# An antibody Fv against the competence protein TfoX

The starting design is an antibody Fv whose heavy and light chains sit together on a largely helical face of TfoX, a competence protein from Thalassobaculum. The target sequence may represent just one domain.

Target: MARAPKTPPIPPDARAVLGRFETRGPVRSRPMFGGHGVWCDDRFVAIVFRGVLYLKVDGETRPLFEAAGCSPFRMSADRPSRLAFYTLPAGVNAGSDDLEPWLDRALDAAST

Starting design: VH: EVQLVESGGGLVQPGGSLRLSCAASGYTFTTYFLHWVRQAPGKGLEWVGYNIPLGDITNYNEKFKGRFTISSDKSKNTAYLQMNSLRAEDTAVYYCSRFSLSSGEIYWGQGTLVTVSS VL: DIQMTQSPSSLSASVGDRVTITCRASQAISNRLAWYQQKPGKAPKLLIYSASKLKTGVPSRFSGSGSGTDFTLTISSLQPEDFATYYCQEGLKYKVTFGQGTKVEIK

Antibody residues carry the prefix H: or L: and are numbered sequentially along each chain. Residues without a prefix belong to the target. All structures here are computer models, and the effects on binding are predicted from them, not measured.

The heavy chain gathers hydrophobic side chains around Leu64, while its CDR-H3 serines hydrogen-bond to Asp104. The light chain makes mostly polar contacts, notably with Arg43, Asp58 and Asp108. Each mutant is built on the best design so far, called the template.

## The polar rim and CDR-H2

What does H:T28E/L:N31Q/L:R32Q do? H:Thr28 grazes Asp98, and L:Asn31 lies at the edge of Asp41 and Arg43. L:Arg32, though close to the like-charged Arg43, forms a salt bridge with Asp108 and hydrogen-bonds to Ser111 and the Leu107 backbone.

Result: The mutant is predicted to diminish binding sharply, and its placement on the target is uncertain. Losing the salt bridge and bringing a glutamate near Asp98 are both plausible costs, but the edits cannot be judged separately.

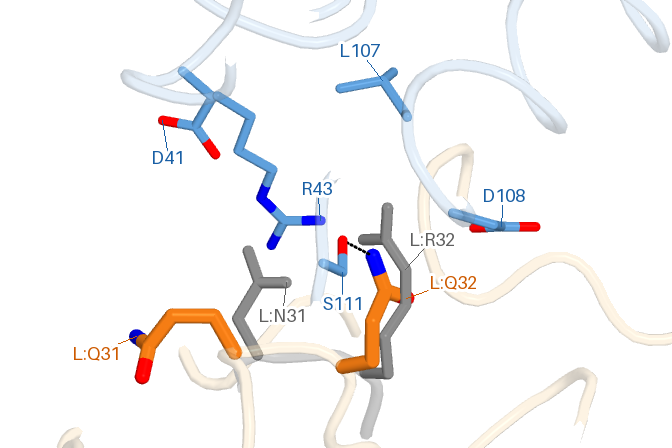
L:R32Q and L:N31Q near Asp41, Arg43, Leu107, Asp108 and Ser111, with old side chains in gray, new ones in orange and target residues in blue. Only one of the repeated predictions is pictured each time, with dashes for its possible hydrogen bonds; some don't hold up in repeat predictions, and the text doesn't count them.

How does H:I52F fare? H:Ile52, in CDR-H2, rests against Leu64.

Result: It is predicted to boost binding and becomes the template. H:Phe52 keeps Leu64 and also reaches Arg105. Nearby, H:Thr31 gains Trp102 and H:Ile57 gains Pro63, while H:Leu54 lets go of Leu64 and Trp102. The larger ring probably fills this patch better among its present neighbors.

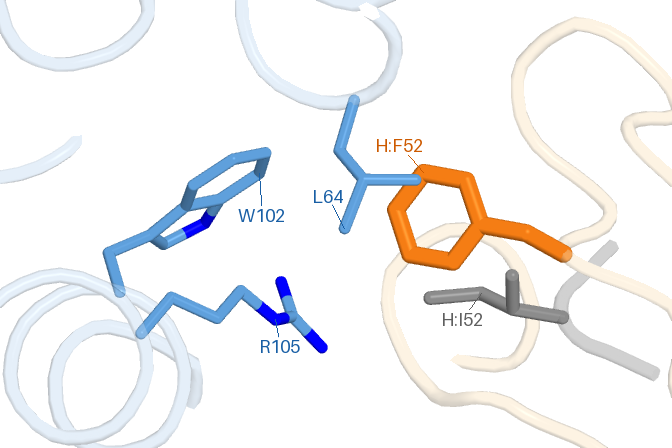
H:I52F beside Leu64, Trp102 and Arg105.

What follows from H:F33Y/H:P53A/H:I57K? H:Phe33 touches Leu64, H:Ile57 covers Pro63 and Leu64, and H:Pro53 has no consistent partner on the target.

Result: A large loss of binding is predicted, with no reliable model of the complex. The added hydroxyl may fit poorly near Leu64, or removing the proline may loosen CDR-H2. No single edit can be blamed.

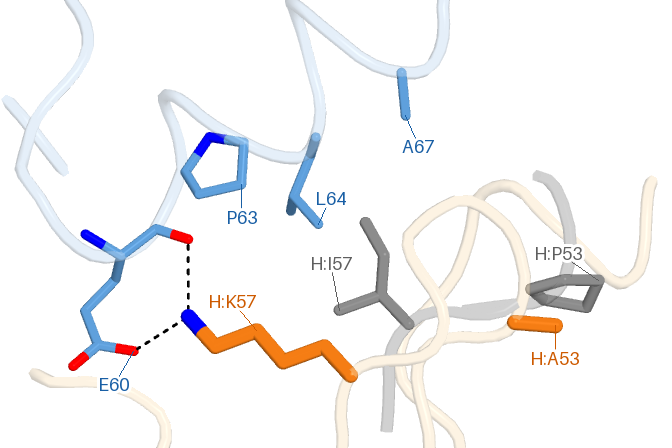
H:I57K and H:P53A with Glu60, Pro63, Leu64 and Ala67.

What about H:Y32S/L:K93N? H:Tyr32 lies against Pro101, and L:Lys93 pairs with Asp58 while leaning on Glu60.

Result: The pair is predicted to destabilize the complex greatly. H:Ser32 only brushes Arg105, and L:Asn93 keeps Glu60 but loses the salt bridge. Either the missing ring or the missing charge could be responsible.

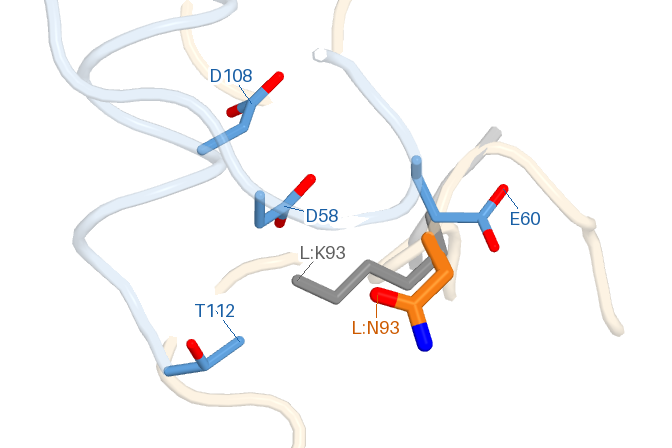
L:K93N among Asp58, Glu60, Asp108 and Thr112.

What happens with H:I57R alone? The isoleucine contacts Pro63 and Leu64.

Result: This edit is predicted to diminish binding. H:Arg57 retains Pro63, gives up Leu64 and forms no salt bridge. It seems to surrender hydrophobic contact without finding a partner for its charge.

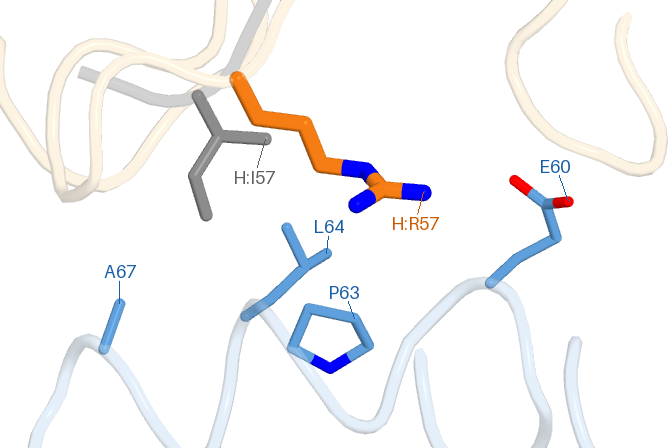
H:I57R near Glu60, Pro63, Leu64 and Ala67.

## CDR-H1 and the patch around Leu64

How does the complex respond to H:T31Y/H:F33L? H:Thr31 touches Trp102 and hydrogen-bonds through its backbone to Arg105. H:Phe33 sits against Leu64.

Result: The mutant is predicted to stabilize the complex, and both edits enter the template. H:Tyr31 keeps the old contacts and extends to Val92 and Asp98, whereas H:Leu33 only skims Leu64 and Arg105. Hydrogen bonds appear from H:Thr28 to Asp98 and from H:Ser100 to Asp104, and L:Leu92 meets Asp108. Wider coverage at H:31 and less bulk at H:33 may both help the Fv settle.

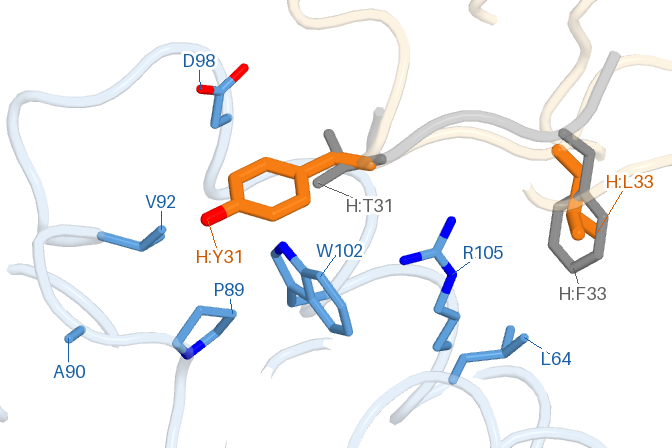
H:T31Y and H:F33L with Leu64, Val92, Asp98, Trp102 and Arg105.

What is the effect of H:F52D/H:S100Y/L:K93N? H:Phe52 contacts Leu64, and H:Ser100 hydrogen-bonds to Asp104. L:Lys93 forms a salt bridge with Asp58 and touches Glu60 and Thr112.

Result: These edits are predicted to diminish binding severely, leaving the binding mode unresolved. Each is a possible cause: a carboxylate faces a leucine, a bulky ring replaces a small hydrogen-bonding group, and a charge pair disappears.

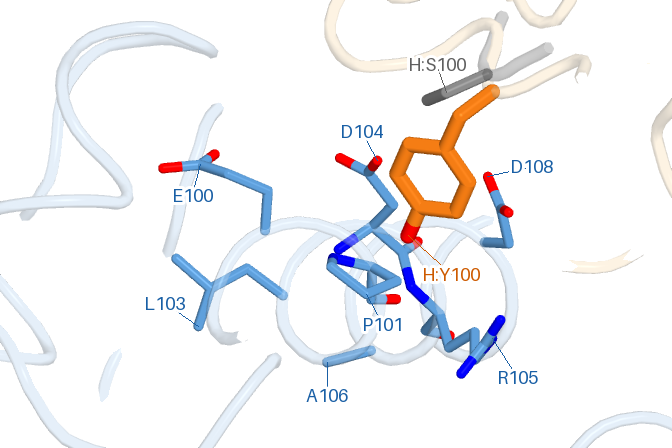
H:S100Y, overlaid on the template's pose, near Glu100, Pro101, Asp104, Arg105 and Asp108.

What does the reversion H:F52I do in this template? The phenylalanine's partner is Leu64.

Result: It is predicted to destabilize the complex substantially. H:Ile52 still touches Leu64, and H:Leu54 regains Trp102. However, H:Ile57 loses Pro63, L:Leu92 loses Asp108 and L:Tyr94 loses Glu60. In this setting the ring appears to influence how both chains are seated.

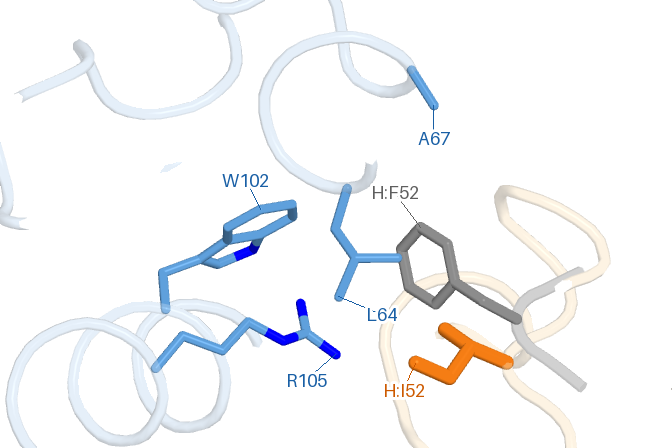
H:F52I beside Leu64, Ala67, Trp102 and Arg105.

And the combination H:F52I/H:S102N? H:Phe52 lies against Leu64, and H:Ser102 hydrogen-bonds to Asp104.

Result: Here too the prediction is a steep drop in binding. H:Ile52 keeps Leu64, while H:Asn102 touches Leu107 and bonds to Asp108 instead of Asp104. The contacts of H:Tyr31 with Val92, H:Ile57 with Pro63 and L:Leu92 with Asp108 vanish. Given its effect alone, H:F52I could account for the drop.

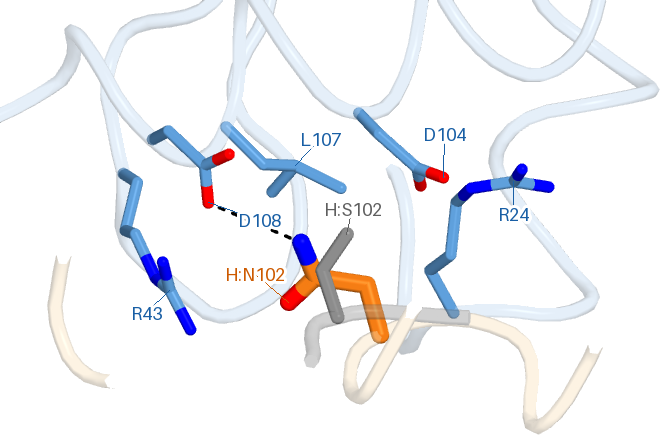
H:S102N with Arg24, Arg43, Asp104, Leu107 and Asp108.

What comes of H:L33Y? The leucine makes only glancing contact with Leu64 and Arg105.

Result: The edit is predicted to diminish binding strongly, even though H:Tyr33 makes fuller contact with Leu64. L:Leu92 loses Asp108. Phenylalanine was accommodated here earlier, so the hydroxyl or its added length may be the trouble, although the contacts do not establish this.

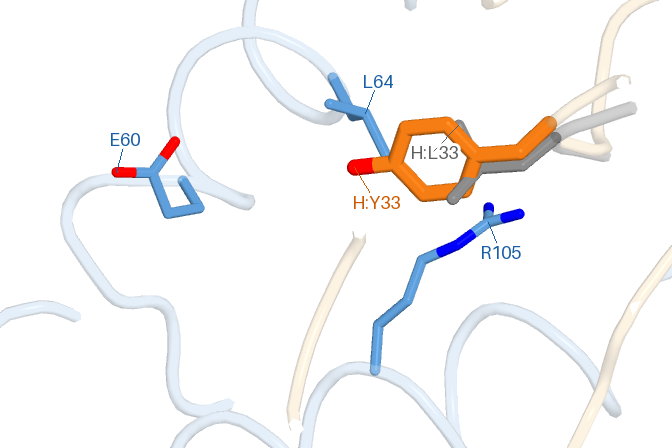
H:L33Y near Glu60, Leu64 and Arg105.

## The heavy-chain loops along the target helices

What does H:S102N do by itself? The serine hydrogen-bonds to Asp104.

Result: Predicted binding is essentially unchanged, and the template keeps its serine. H:Asn102 makes the same hydrogen bond, suggesting that either small polar side chain can serve. This also points to H:F52I as the main liability in the earlier pair.

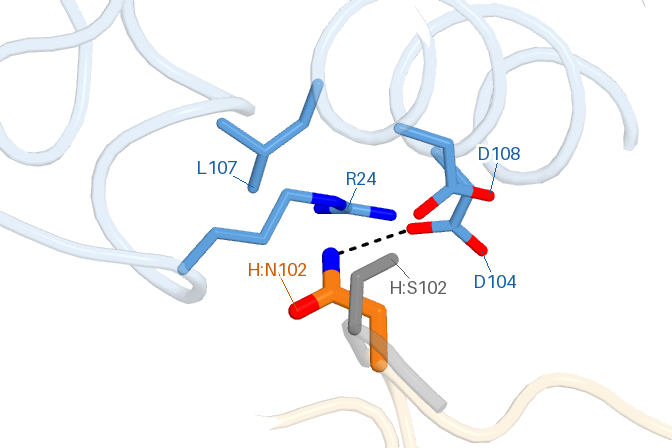
H:S102N beside Arg24, Asp104, Leu107 and Asp108.

How does H:Y31L/H:F52I/H:I57K fare? H:Tyr31 spans Val92, Asp98 and Trp102, with its backbone bonded to Arg105. H:Phe52 touches Leu64, and H:Ile57 touches Pro63 and Leu64.

Result: The mutant is predicted to boost binding, and all three edits are carried forward. H:Leu31 contacts Asp98 and Pro101 and preserves the backbone bond. H:Ile52 stays on Leu64, and H:Lys57 forms a salt bridge with Glu60. H:Leu54 recovers Leu64 and Trp102, and H:Ser102 trades its Asp104 hydrogen bond for contact with Leu107. L:Leu92 loses Asp108, and L:Lys93 its bridge to Asp58.

H:F52I was unfavorable alone, so its companions evidently compensate for it or change what fits there. Perhaps H:Lys57 supplies the charge pair that arginine missed while H:Leu54 covers Leu64, but the credit belongs to the combination.

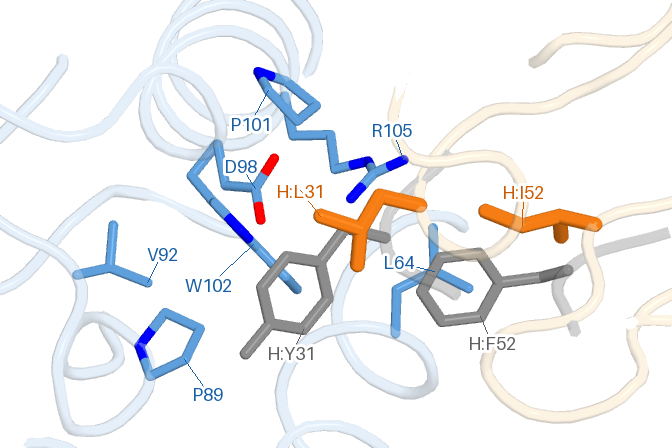
H:Y31L and H:F52I with Leu64, Val92, Asp98, Pro101, Trp102 and Arg105.

What happens with H:Y32K? The tyrosine rests on Pro101.

Result: The edit is predicted to destabilize the complex severely, and no dependable pose emerges. Aromatic rings stack well against proline, and a flexible, charged lysine is probably a poor substitute, even with acidic target residues nearby. The earlier mutant carrying serine here fits that reading.

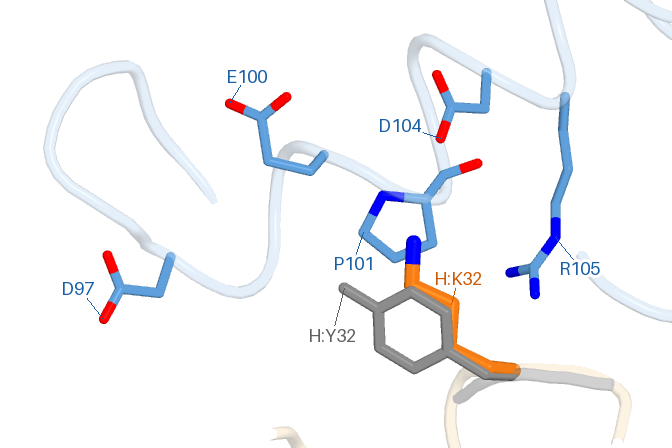
H:Y32K, overlaid on the template's pose, near Asp97, Glu100, Pro101, Asp104 and Arg105.

## The acidic surface around Glu60 and Asp108

What is the effect of H:K57G/L:Y94H? H:Lys57 pairs with Glu60. L:Tyr94 lies across Glu60, Thr61 and Asp108 and hydrogen-bonds to the last of these.

Result: Predicted binding falls sharply. H:Gly57 has no lasting target contact, and L:His94 merely grazes Gly59. H:Ser102 loses a hydrogen bond to Asp108, L:Ser30 loses one to the Ser111 backbone, and L:Leu92 leaves Thr112. Both edits remove a contact with Glu60, and either could loosen the surrounding interface.

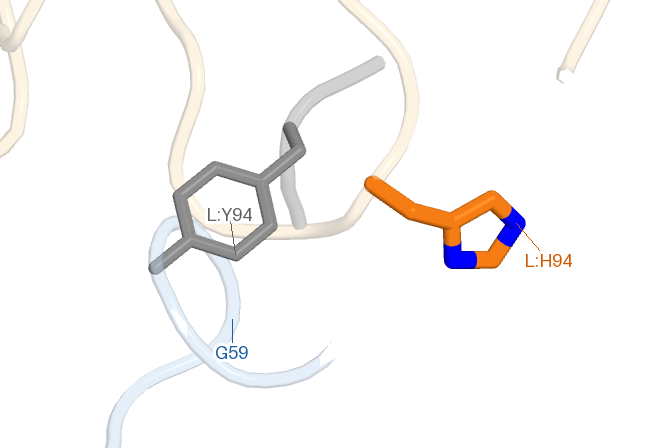
L:Y94H near Gly59, with the template overlaid on the mutant's pose.

What about H:S102N/L:Y94D? H:Ser102 now touches Asp104 and Leu107 and hydrogen-bonds to Asp108. L:Tyr94 contacts Glu60, Thr61 and Asp108.

Result: The pair is predicted to diminish binding greatly, and the Fv docks differently. H:Asn102 bonds to Asp58 and, through a backbone interaction, to Glu60, while also touching Asp108. L:Asp94 only brushes Gly59 and Pro63. Since H:S102N was neutral in an earlier template, the likelier cause is exchanging a ring for a negative charge among acidic residues.

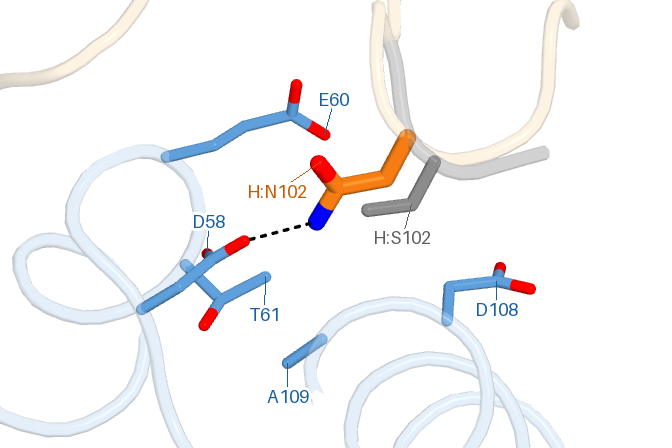
H:S102N with Asp58, Glu60, Thr61 and Asp108, with the template overlaid on the mutant's pose.

What does H:S100R/L:K53P do? H:Ser100 hydrogen-bonds to Asp104. L:Lys53 forms a salt bridge with Asp41 and bonds to the Arg24 backbone.

Result: The mutant is predicted to destabilize the complex markedly and shifts to another pose. H:Arg100 forms salt bridges with Asp58, Glu60 and Asp108 and touches Thr61, while L:Pro53 finds no stable partner. The new charge pairs apparently do not repay the loss of the original arrangement, though the edits are not tested separately.

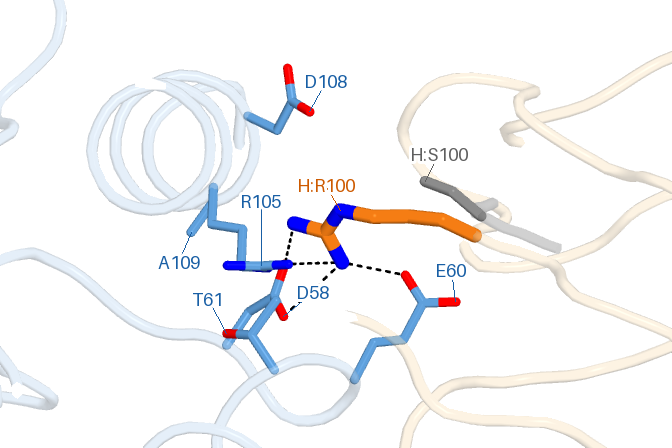
H:S100R with Asp58, Glu60, Thr61 and Asp108, with the template overlaid on the mutant's pose.

## What the target favors

The best design overall is the template formed by H:Y31L/H:F52I/H:I57K. It differs from the start by H:T31L/H:F33L/H:I57K, has a confidently modelled interface and is predicted to bind far better.

Final design: VH: EVQLVESGGGLVQPGGSLRLSCAASGYTFTLYLLHWVRQAPGKGLEWVGYNIPLGDKTNYNEKFKGRFTISSDKSKNTAYLQMNSLRAEDTAVYYCSRFSLSSGEIYWGQGTLVTVSS VL: DIQMTQSPSSLSASVGDRVTITCRASQAISNRLAWYQQKPGKAPKLLIYSASKLKTGVPSRFSGSGSGTDFTLTISSLQPEDFATYYCQEGLKYKVTFGQGTKVEIK

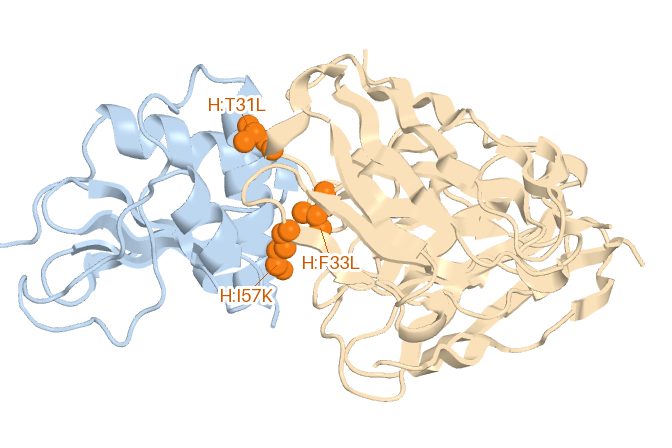
The whole final complex, with the target in pale blue, the binder in pale orange and side chains that differ from the start as orange spheres.

The predictions favor a hydrophobic heavy-chain patch bordered by well-placed polar groups. H:Tyr32 and H:Leu31 cover Pro101, while H:Ile52 and H:Leu54 cover Leu64, the latter also reaching Ala67, Ala68 and Trp102. The choice at H:52 depends on its neighbors: phenylalanine is preferred in the earlier templates, and isoleucine works alongside H:Leu31 and H:Lys57. Leucine suits H:33.

Around that patch, they favor small polar residues at H:100 and H:102, facing Asp104 and Asp108, and L:Tyr94 across Glu60, Thr61 and Asp108. Positive side chains appear useful where they reach a partner: H:Lys57 with Glu60, L:Arg32 with Asp108 and L:Lys53 with Asp41. The evidence for these polar positions comes mostly from combined edits.

The clearest edits to avoid are lysine at H:32, tyrosine at H:33 and an unpaired arginine at H:57. More tentatively, the predictions disfavor removing the L:94 ring, enlarging H:100 greatly, or placing acidic side chains against Leu64 or the target's own carboxylates.